The only cysteine in this target, a DUF4174 domain-containing protein from Mucilaginibacter, sits at the end of a strand that runs through the binding site, with helices alongside. The design aimed at that site was a 66-residue minibinder. All structures and binding outcomes here were computed, and none was measured.

Target sequence: MLKHLIVGMLVIGTYTQHTTKRTLLLFADKSSQNALKHQQQLLQADNAGLLQRDVDIKICDPKGATGKSNHVSSGFTVILIGKDKGEKLRSHQPVTSQKLFGVIDAMPMRKEEMAHTDLEE

Starting binder: MSEKELIKFYVEKLKKIYKKVKNEKTRKEIIDKIEQIKSLAGFKVTGLEELLEELKEFYEEVKKEA

Folding the sequences together gives this model.
């Protein structure tokens, strides 16, 4: 019984550290394709910065399950989900990479990541 | 086939069916879909299964107009 508890705790710790990602949700319908195109162009200019910050992109239909879960029903919406699964940014207009990085870099978990990298130079 | 390979396969199906579709609104929707997927190159993308299912549904809808 005690052996199973110890193994469970170790697995949980390892799993959490390897799987946590930031997610950028891009919602668009037929009426908002120009806004989506603009958003993707803005992100393309700084794709390396998104990769360094562990950001995954997800293209979403507002009428799908992800739209319902995030209270999006139509039009263009961009949502940044942090590693803690909390919403960090929501906009109905395209956002610049500078705005996204500013929001991410102010997060406590991101500050810890950057401090750890500096020590490993 | 992986989800990435299936998505590529459906993009090629969209390119082919575009040549057969005459409705200009639908033709624009096909181009927008292809551009949307092409613009994901170089990013880490999640939800590929959801994207693939949306792409399959889109293809079947536009196929009705070919």

In the starting model, the binder's second helix lay against target Leu36 and Gln40, with salt bridges to Lys30 and Lys37. In the following loop, binder Phe43 rested on target Leu43, Gln44, Asn47, Leu50 and Ile57, while binder Lys44 and Thr46 made backbone hydrogen bonds with Ile57, on the strand leading to Cys60. From the third helix, binder Glu50 paired with target Lys58. Each candidate was made from the best design so far, the parent, and compared with it. Every mutation was in the binder.

The first candidate changed glutamine 36 to glutamate and threonine 46 to valine, and came out behind in the prediction. Glu36 still touched target Leu36 and bonded to Gln40 through a backbone hydrogen bond, and Val46 kept the threonine's contacts with target Asp56, Ile57 and Lys58. The contacts therefore did not explain the setback.

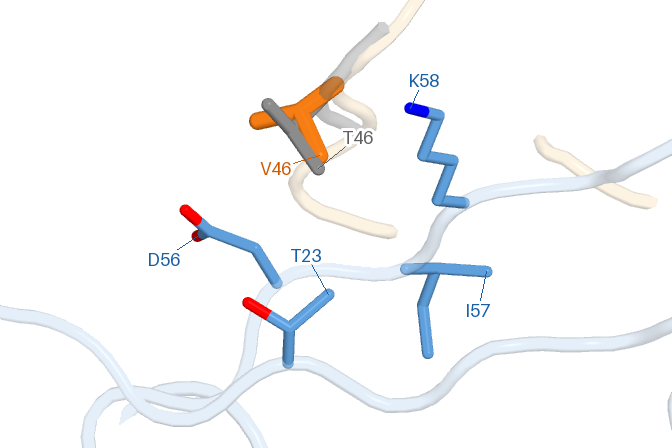
Threonine 46 to valine near target Asp56, Ile57 and Lys58, with the old side chain gray, the new one orange and the target's residues blue. Here and below, any dashes link polar atoms that lie close in one sampled model; only those that persist from model to model count as bonds in the text.

Glutamine 36 to leucine came out ahead in the prediction and became the parent. The leucine kept the contact with target Leu36, probably a better match for a hydrocarbon side chain than for an amide. Its hydrogen bond with target Gln40 went, but binder Ser39 picked one up. Elsewhere, binder Glu29 lost its salt bridge to target Lys30, and binder Glu54 no longer sat close to the like charge of target Asp61.

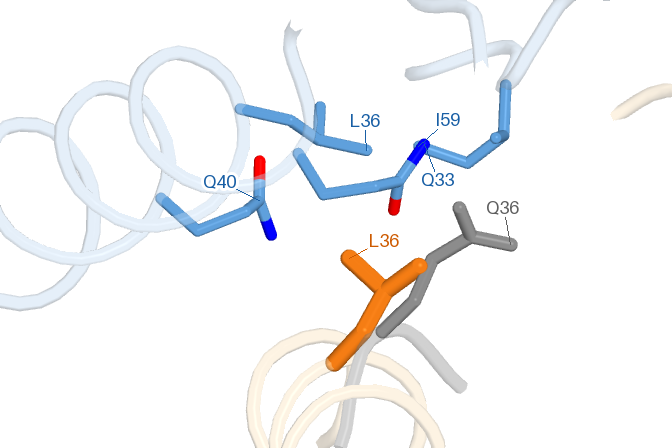
Glutamine 36 to leucine beside target Gln33, Leu36, Gln40 and Ile59.

Leucine 36 to tyrosine with leucine 40 to glutamine fell far behind in the prediction. The two leucines had rested on target Leu36 and Ile59, and the candidate could not be placed reliably. Extra bulk at one nonpolar contact or added polarity at the other may have been responsible.

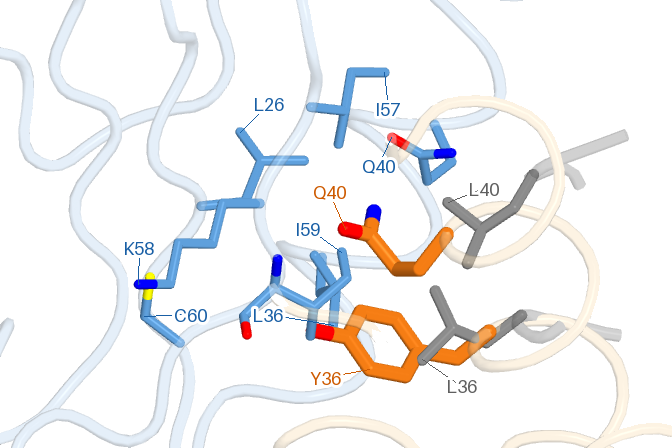
Leucine 36 to tyrosine and leucine 40 to glutamine, overlaid on the parent's pose near target Leu36, Gln40 and Ile59.

With glycine 47 to aspartate, the prediction put the candidate far behind. The loop glycine had only grazed target Lys58, and no trustworthy complex emerged for the aspartate. Although the charges looked complementary, the contacts offered no explanation.

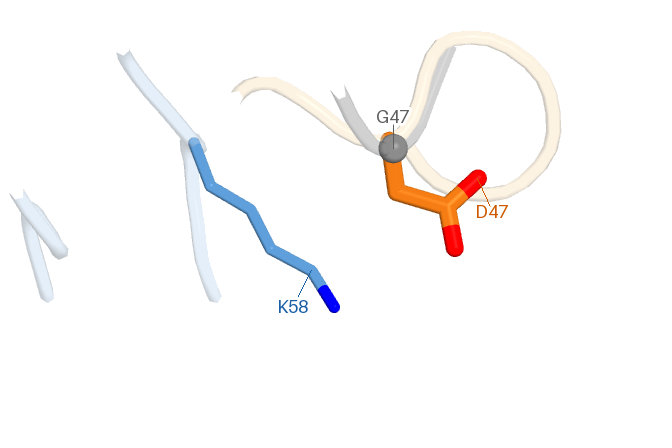
Glycine 47 to aspartate, overlaid on the parent's pose beside target Lys58.

Lysine 44 to tyrosine plus leucine 51 to tyrosine also came out far behind in the prediction. Lys44 had lain on target Leu51 and Asp56 and bonded to the Ile57 backbone, while the binder's Leu51 had touched target Ile59. The new binding position was uncertain, perhaps because two large rings were hard to fit along the strand.

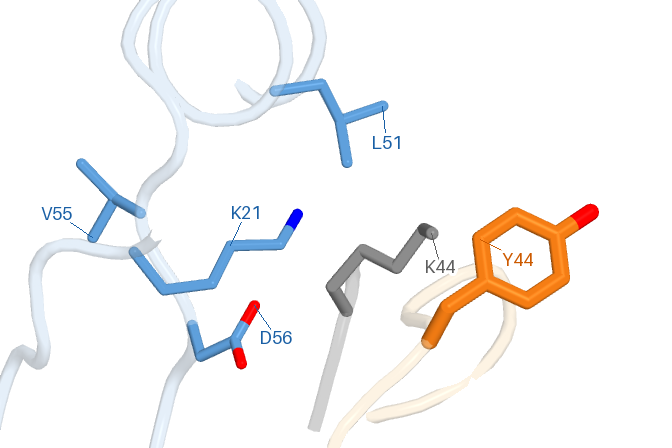
Lysine 44 to tyrosine, overlaid on the parent's pose among target Lys21, Leu51, Val55 and Asp56.

Next came aspartate 32 to lysine and leucine 40 to isoleucine, a pair predicted to be far behind. Asp32 had formed a salt bridge with target Lys37, so the reversal could have turned attraction into repulsion. Isoleucine, branched near its backbone, might also have suited the helix and target Ile59 less well. Without a dependable model of the complex, neither idea could be checked.

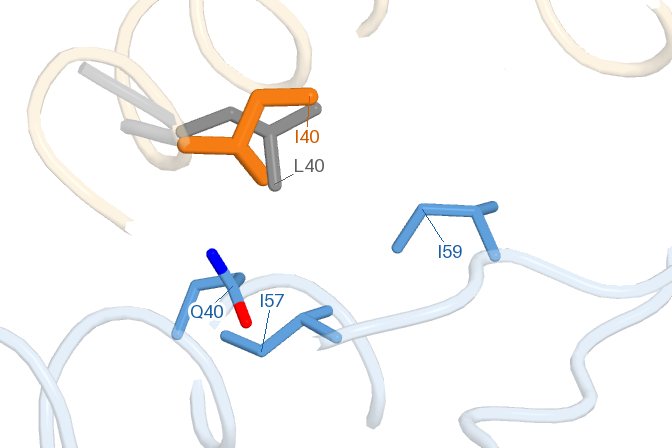
Leucine 40 to isoleucine, overlaid on the parent's pose near target Gln40, Ile57 and Ile59.

Changing serine 39 to asparagine and leucine 40 to tyrosine left the candidate far behind in the prediction. The serine had hydrogen-bonded to target Gln40 and the leucine had touched Ile59. Both replacements were larger and may have crowded the helix against the target, though no convincing arrangement was found.

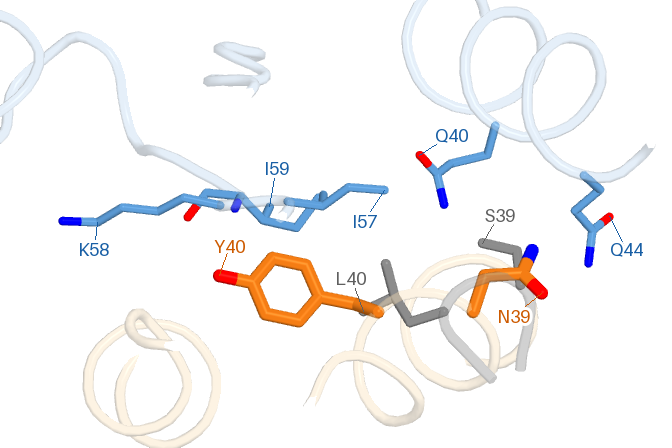
Serine 39 to asparagine and leucine 40 to tyrosine, overlaid on the parent's pose near target Gln40, Gln44 and Ile59.

Lysine 33 to aspartate together with phenylalanine 43 to methionine ended far behind in the prediction. Lys33 had only brushed target Gln33, whereas Phe43 had filled the patch between the target's helices and Ile57. The candidate had no well-defined position, and the two mutations could not be separated.

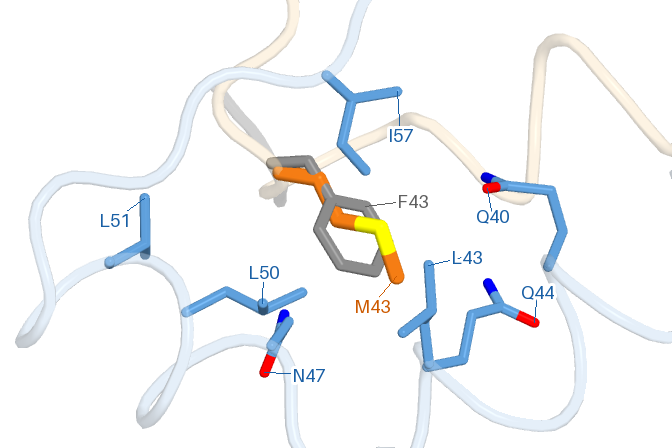
Phenylalanine 43 to methionine, overlaid on the parent's pose among target Leu43, Gln44, Asn47, Leu50 and Ile57.

Phenylalanine 43 to methionine, now paired with glutamate 54 to methionine, came out ahead in the prediction. Met43 stayed on target Leu43, Gln44 and Asn47 but gave up Leu50 and Ile57. Where Glu54 had hardly reached target Ile59, Met54 lay across Ile59, Cys60 and Asp61. Binder Glu50 added contact with Cys60 and a hydrogen bond to the Asp61 backbone, and binder Leu36 reached target Gln40.

A flexible, uncharged side chain plausibly suited this end of the strand better than an acid near Asp61, though neither mutation was tested alone. The result also suggested that Met43 was not solely to blame for the preceding setback. Both methionines joined Leu36 in the new parent.

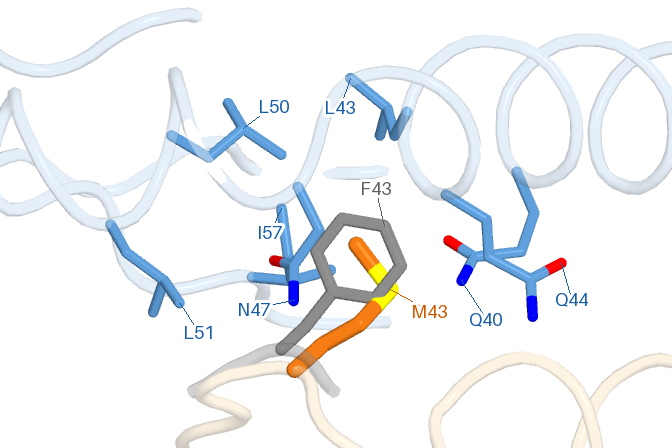
Phenylalanine 43 to methionine among target Leu43, Gln44, Asn47, Leu50 and Ile57.

The prediction placed lysine 44 to threonine with glutamate 50 to serine far behind. Thr44 escaped the like charge of target Lys21 but lost target Leu51 and the backbone bond to Ile57. Ser50 lost the glutamate's salt bridge to target Lys58, its contact with Cys60 and its hydrogen bonds to Asp61 and Thr66. Both short side chains ended up on Ile59, which apparently could not replace those polar anchors.

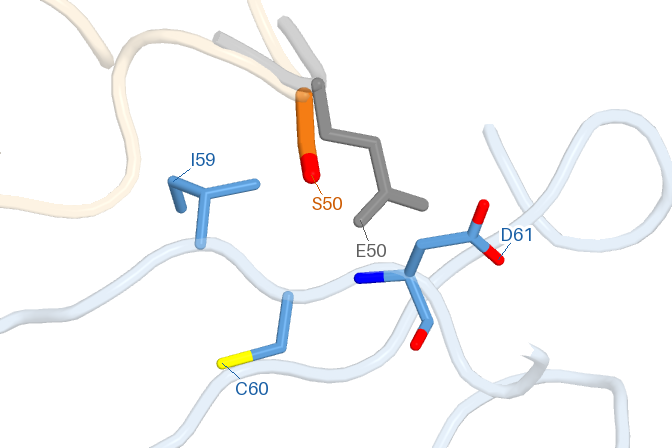
Glutamate 50 to serine near target Ile59, Cys60 and Asp61, with the parent overlaid on the new pose.

Serine 39 to glycine came out about level in the prediction, so the parent stayed. The side-chain hydrogen bond and packing with target Gln40 disappeared, but the backbone hydrogen bond remained, and binder Met43 reached target Ile57. The serine's side chain thus seemed dispensable.

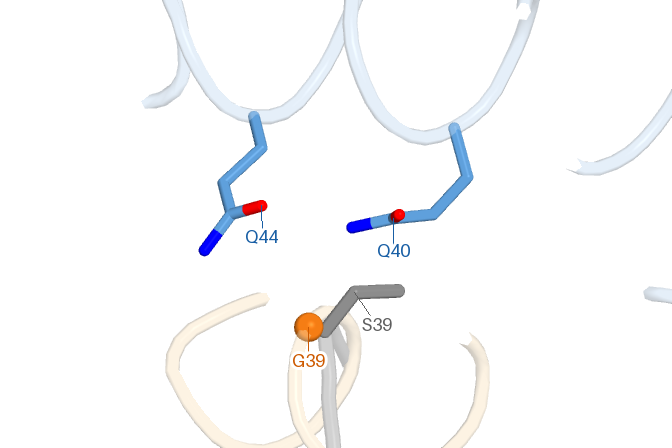
Serine 39 to glycine beside target Gln40 and Gln44.

Combining lysine 44 to phenylalanine with threonine 46 to glutamate put the candidate far behind in the prediction. Phe44 lay on target Ile57 and Ile59, and Glu46 still touched Lys58, but neither kept its backbone bond to Ile57. The glutamate also sat near the like charge of target Asp56, and binder Gly42 lost its backbone hydrogen bond with Asn47. The added nonpolar contact probably could not make up for a loop no longer paired with the strand.

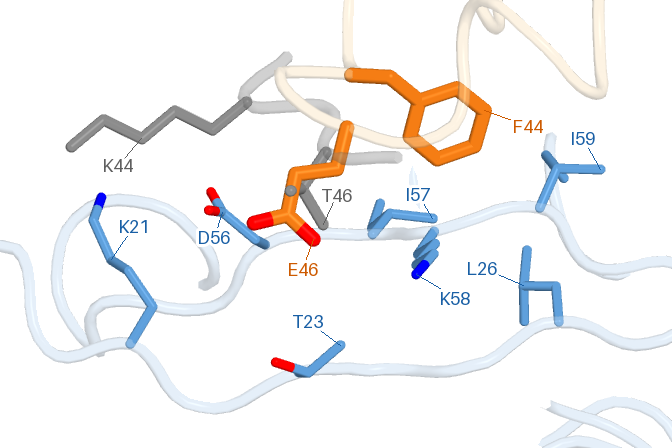
Lysine 44 to phenylalanine and threonine 46 to glutamate near target Lys21, Asp56, Ile57, Lys58 and Ile59.

On its own, leucine 40 to phenylalanine came out behind in the prediction. In this parent the leucine only skimmed target Gln40 and Ile59, and the ring settled against both. Binder Thr46 gained hydrogen bonds to the strand's backbone but stopped packing against Asp56 and Lys58, and binder Glu50 lost its salt bridge to Lys58. Filling this space seemed to cost more nearby than it earned.

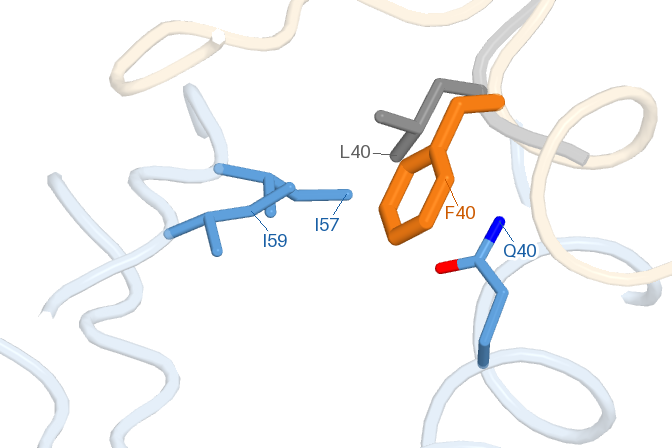
Leucine 40 to phenylalanine beside target Gln40, Ile57 and Ile59.

A candidate carrying lysine 28 to glutamine and glutamate 50 to leucine trailed far behind in the prediction. Lys28 had scarcely met target Asn34, and Gln28 made no lasting contact. Leu50 covered target Ile59, Cys60 and Asp61, but its side chain could form neither a salt bridge nor hydrogen bonds. That made position 50 the likelier cause, though it was not isolated.

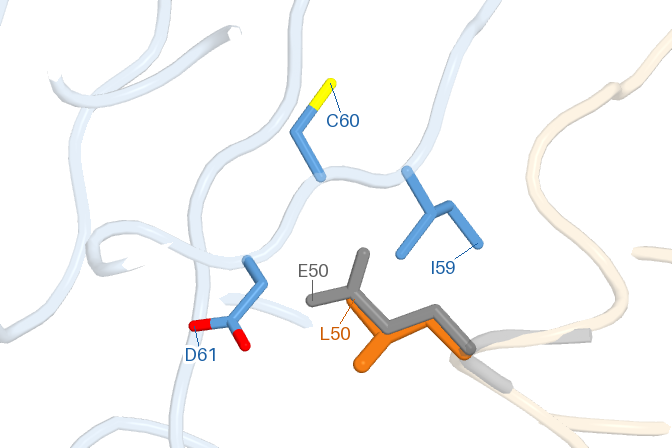
Glutamate 50 to leucine near target Ile59, Cys60 and Asp61, with the parent overlaid on the new pose.

Glycine 47 to aspartate, repeated on the parent with both methionines, came out roughly even in the prediction and was not kept. Asp47 formed a salt bridge with target Lys58 while binder Glu50 lost its own, so the lysine seemed merely to have swapped partners. The contrast with the earlier attempt suggested that tolerance here depended on the rest of the binder.

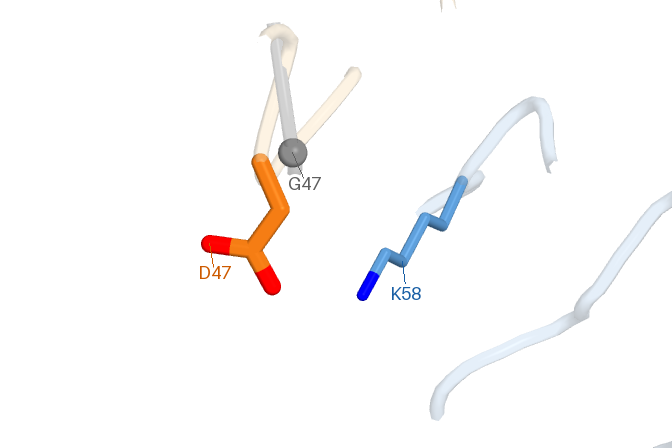
Glycine 47 to aspartate beside target Lys58.

Glycine 47 to leucine landed behind in the prediction. Unlike the glycine, Leu47 lay against target Asp56 and Lys58 and made a backbone bond with Ile57. However, the binder shifted, losing the hydrogen bonds from its Ser39 to target Gln40 and from its Gly42 to target Asn47. The new contacts apparently came at the expense of the fit along the target's helices.

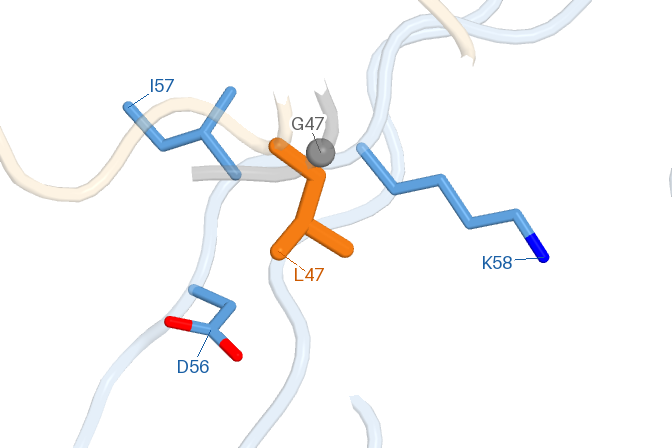
Glycine 47 to leucine near target Asp56, Ile57 and Lys58, with the parent overlaid on the new pose.

For glycine 42 to arginine with glutamate 50 to leucine, the predicted result was far behind the parent. Gly42 had made a backbone hydrogen bond with target Asn47, and Glu50 had linked target Lys58, Asp61 and Thr66. No reliable complex was obtained. Losing the glutamate again was a plausible cause, but arginine may also have strained the loop.

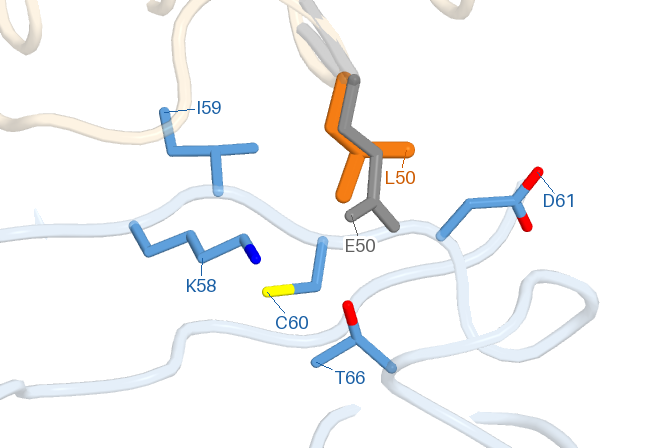
Glutamate 50 to leucine, overlaid on the parent's pose near target Lys58, Cys60, Asp61 and Thr66.

Threonine 46 to isoleucine came out far behind in the prediction. The threonine had sat between target Asp56 and Lys58 with its backbone bonded to Ile57. The isoleucine made no steady contact, and the binder moved. A small, neutral polar side chain probably suited these charged neighbors best, in keeping with the valine and glutamate candidates, although both of those carried a second mutation.

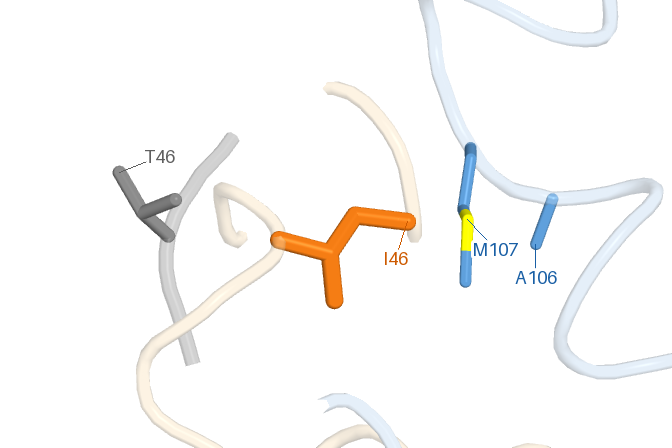
Threonine 46 to isoleucine with target Ala106 and Met107, the parent overlaid on the new pose.

The best design carried glutamine 36 to leucine, phenylalanine 43 to methionine and glutamate 54 to methionine. It came out far ahead of the starting binder in the prediction, with a confidently modelled interface.

Final binder: MSEKELIKFYVEKLKKIYKKVKNEKTRKEIIDKIELIKSLAGMKVTGLEELLEMLKEFYEEVKKEA

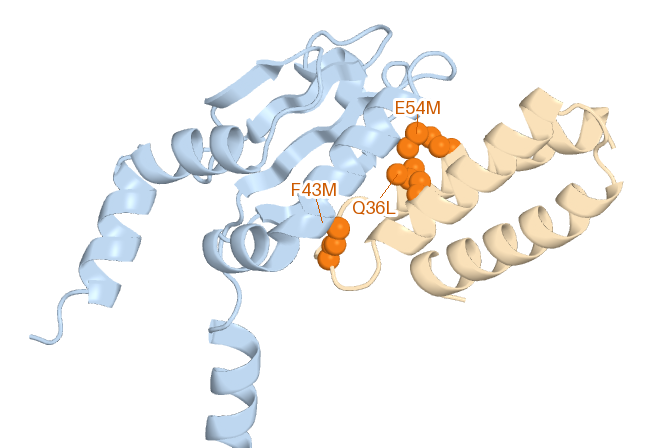
The whole final complex, with the target pale blue, the binder pale orange and the side chains that differ from the start as orange spheres.

For this target, the predictions favored a binder loop paired with the strand at Ile57, through the backbones of binder Lys44 and Thr46, with a small polar side chain at 46. They favored glutamate at binder position 50, facing target Lys58, Asp61 and Thr66. Around those anchors they favored moderate-sized nonpolar side chains: leucine at binder position 36 against target Leu36, and methionines at 43 and 54, supported as a pair, against target Leu43 and the Ile59 to Asp61 stretch. Binder Asp32 opposite target Lys37, Gly42 by Asn47 and the leucines at 40 and 51 near Ile59 were best left alone, though most of that evidence came from double mutations. Position 39 tolerated glycine.

The predictions disfavored an aromatic ring at binder position 40, larger nonpolar side chains at 46 or 47, and every candidate that replaced Lys44 or Glu50. Extra packing was not favored when it displaced the hydrogen bonds and charge pairs already in place.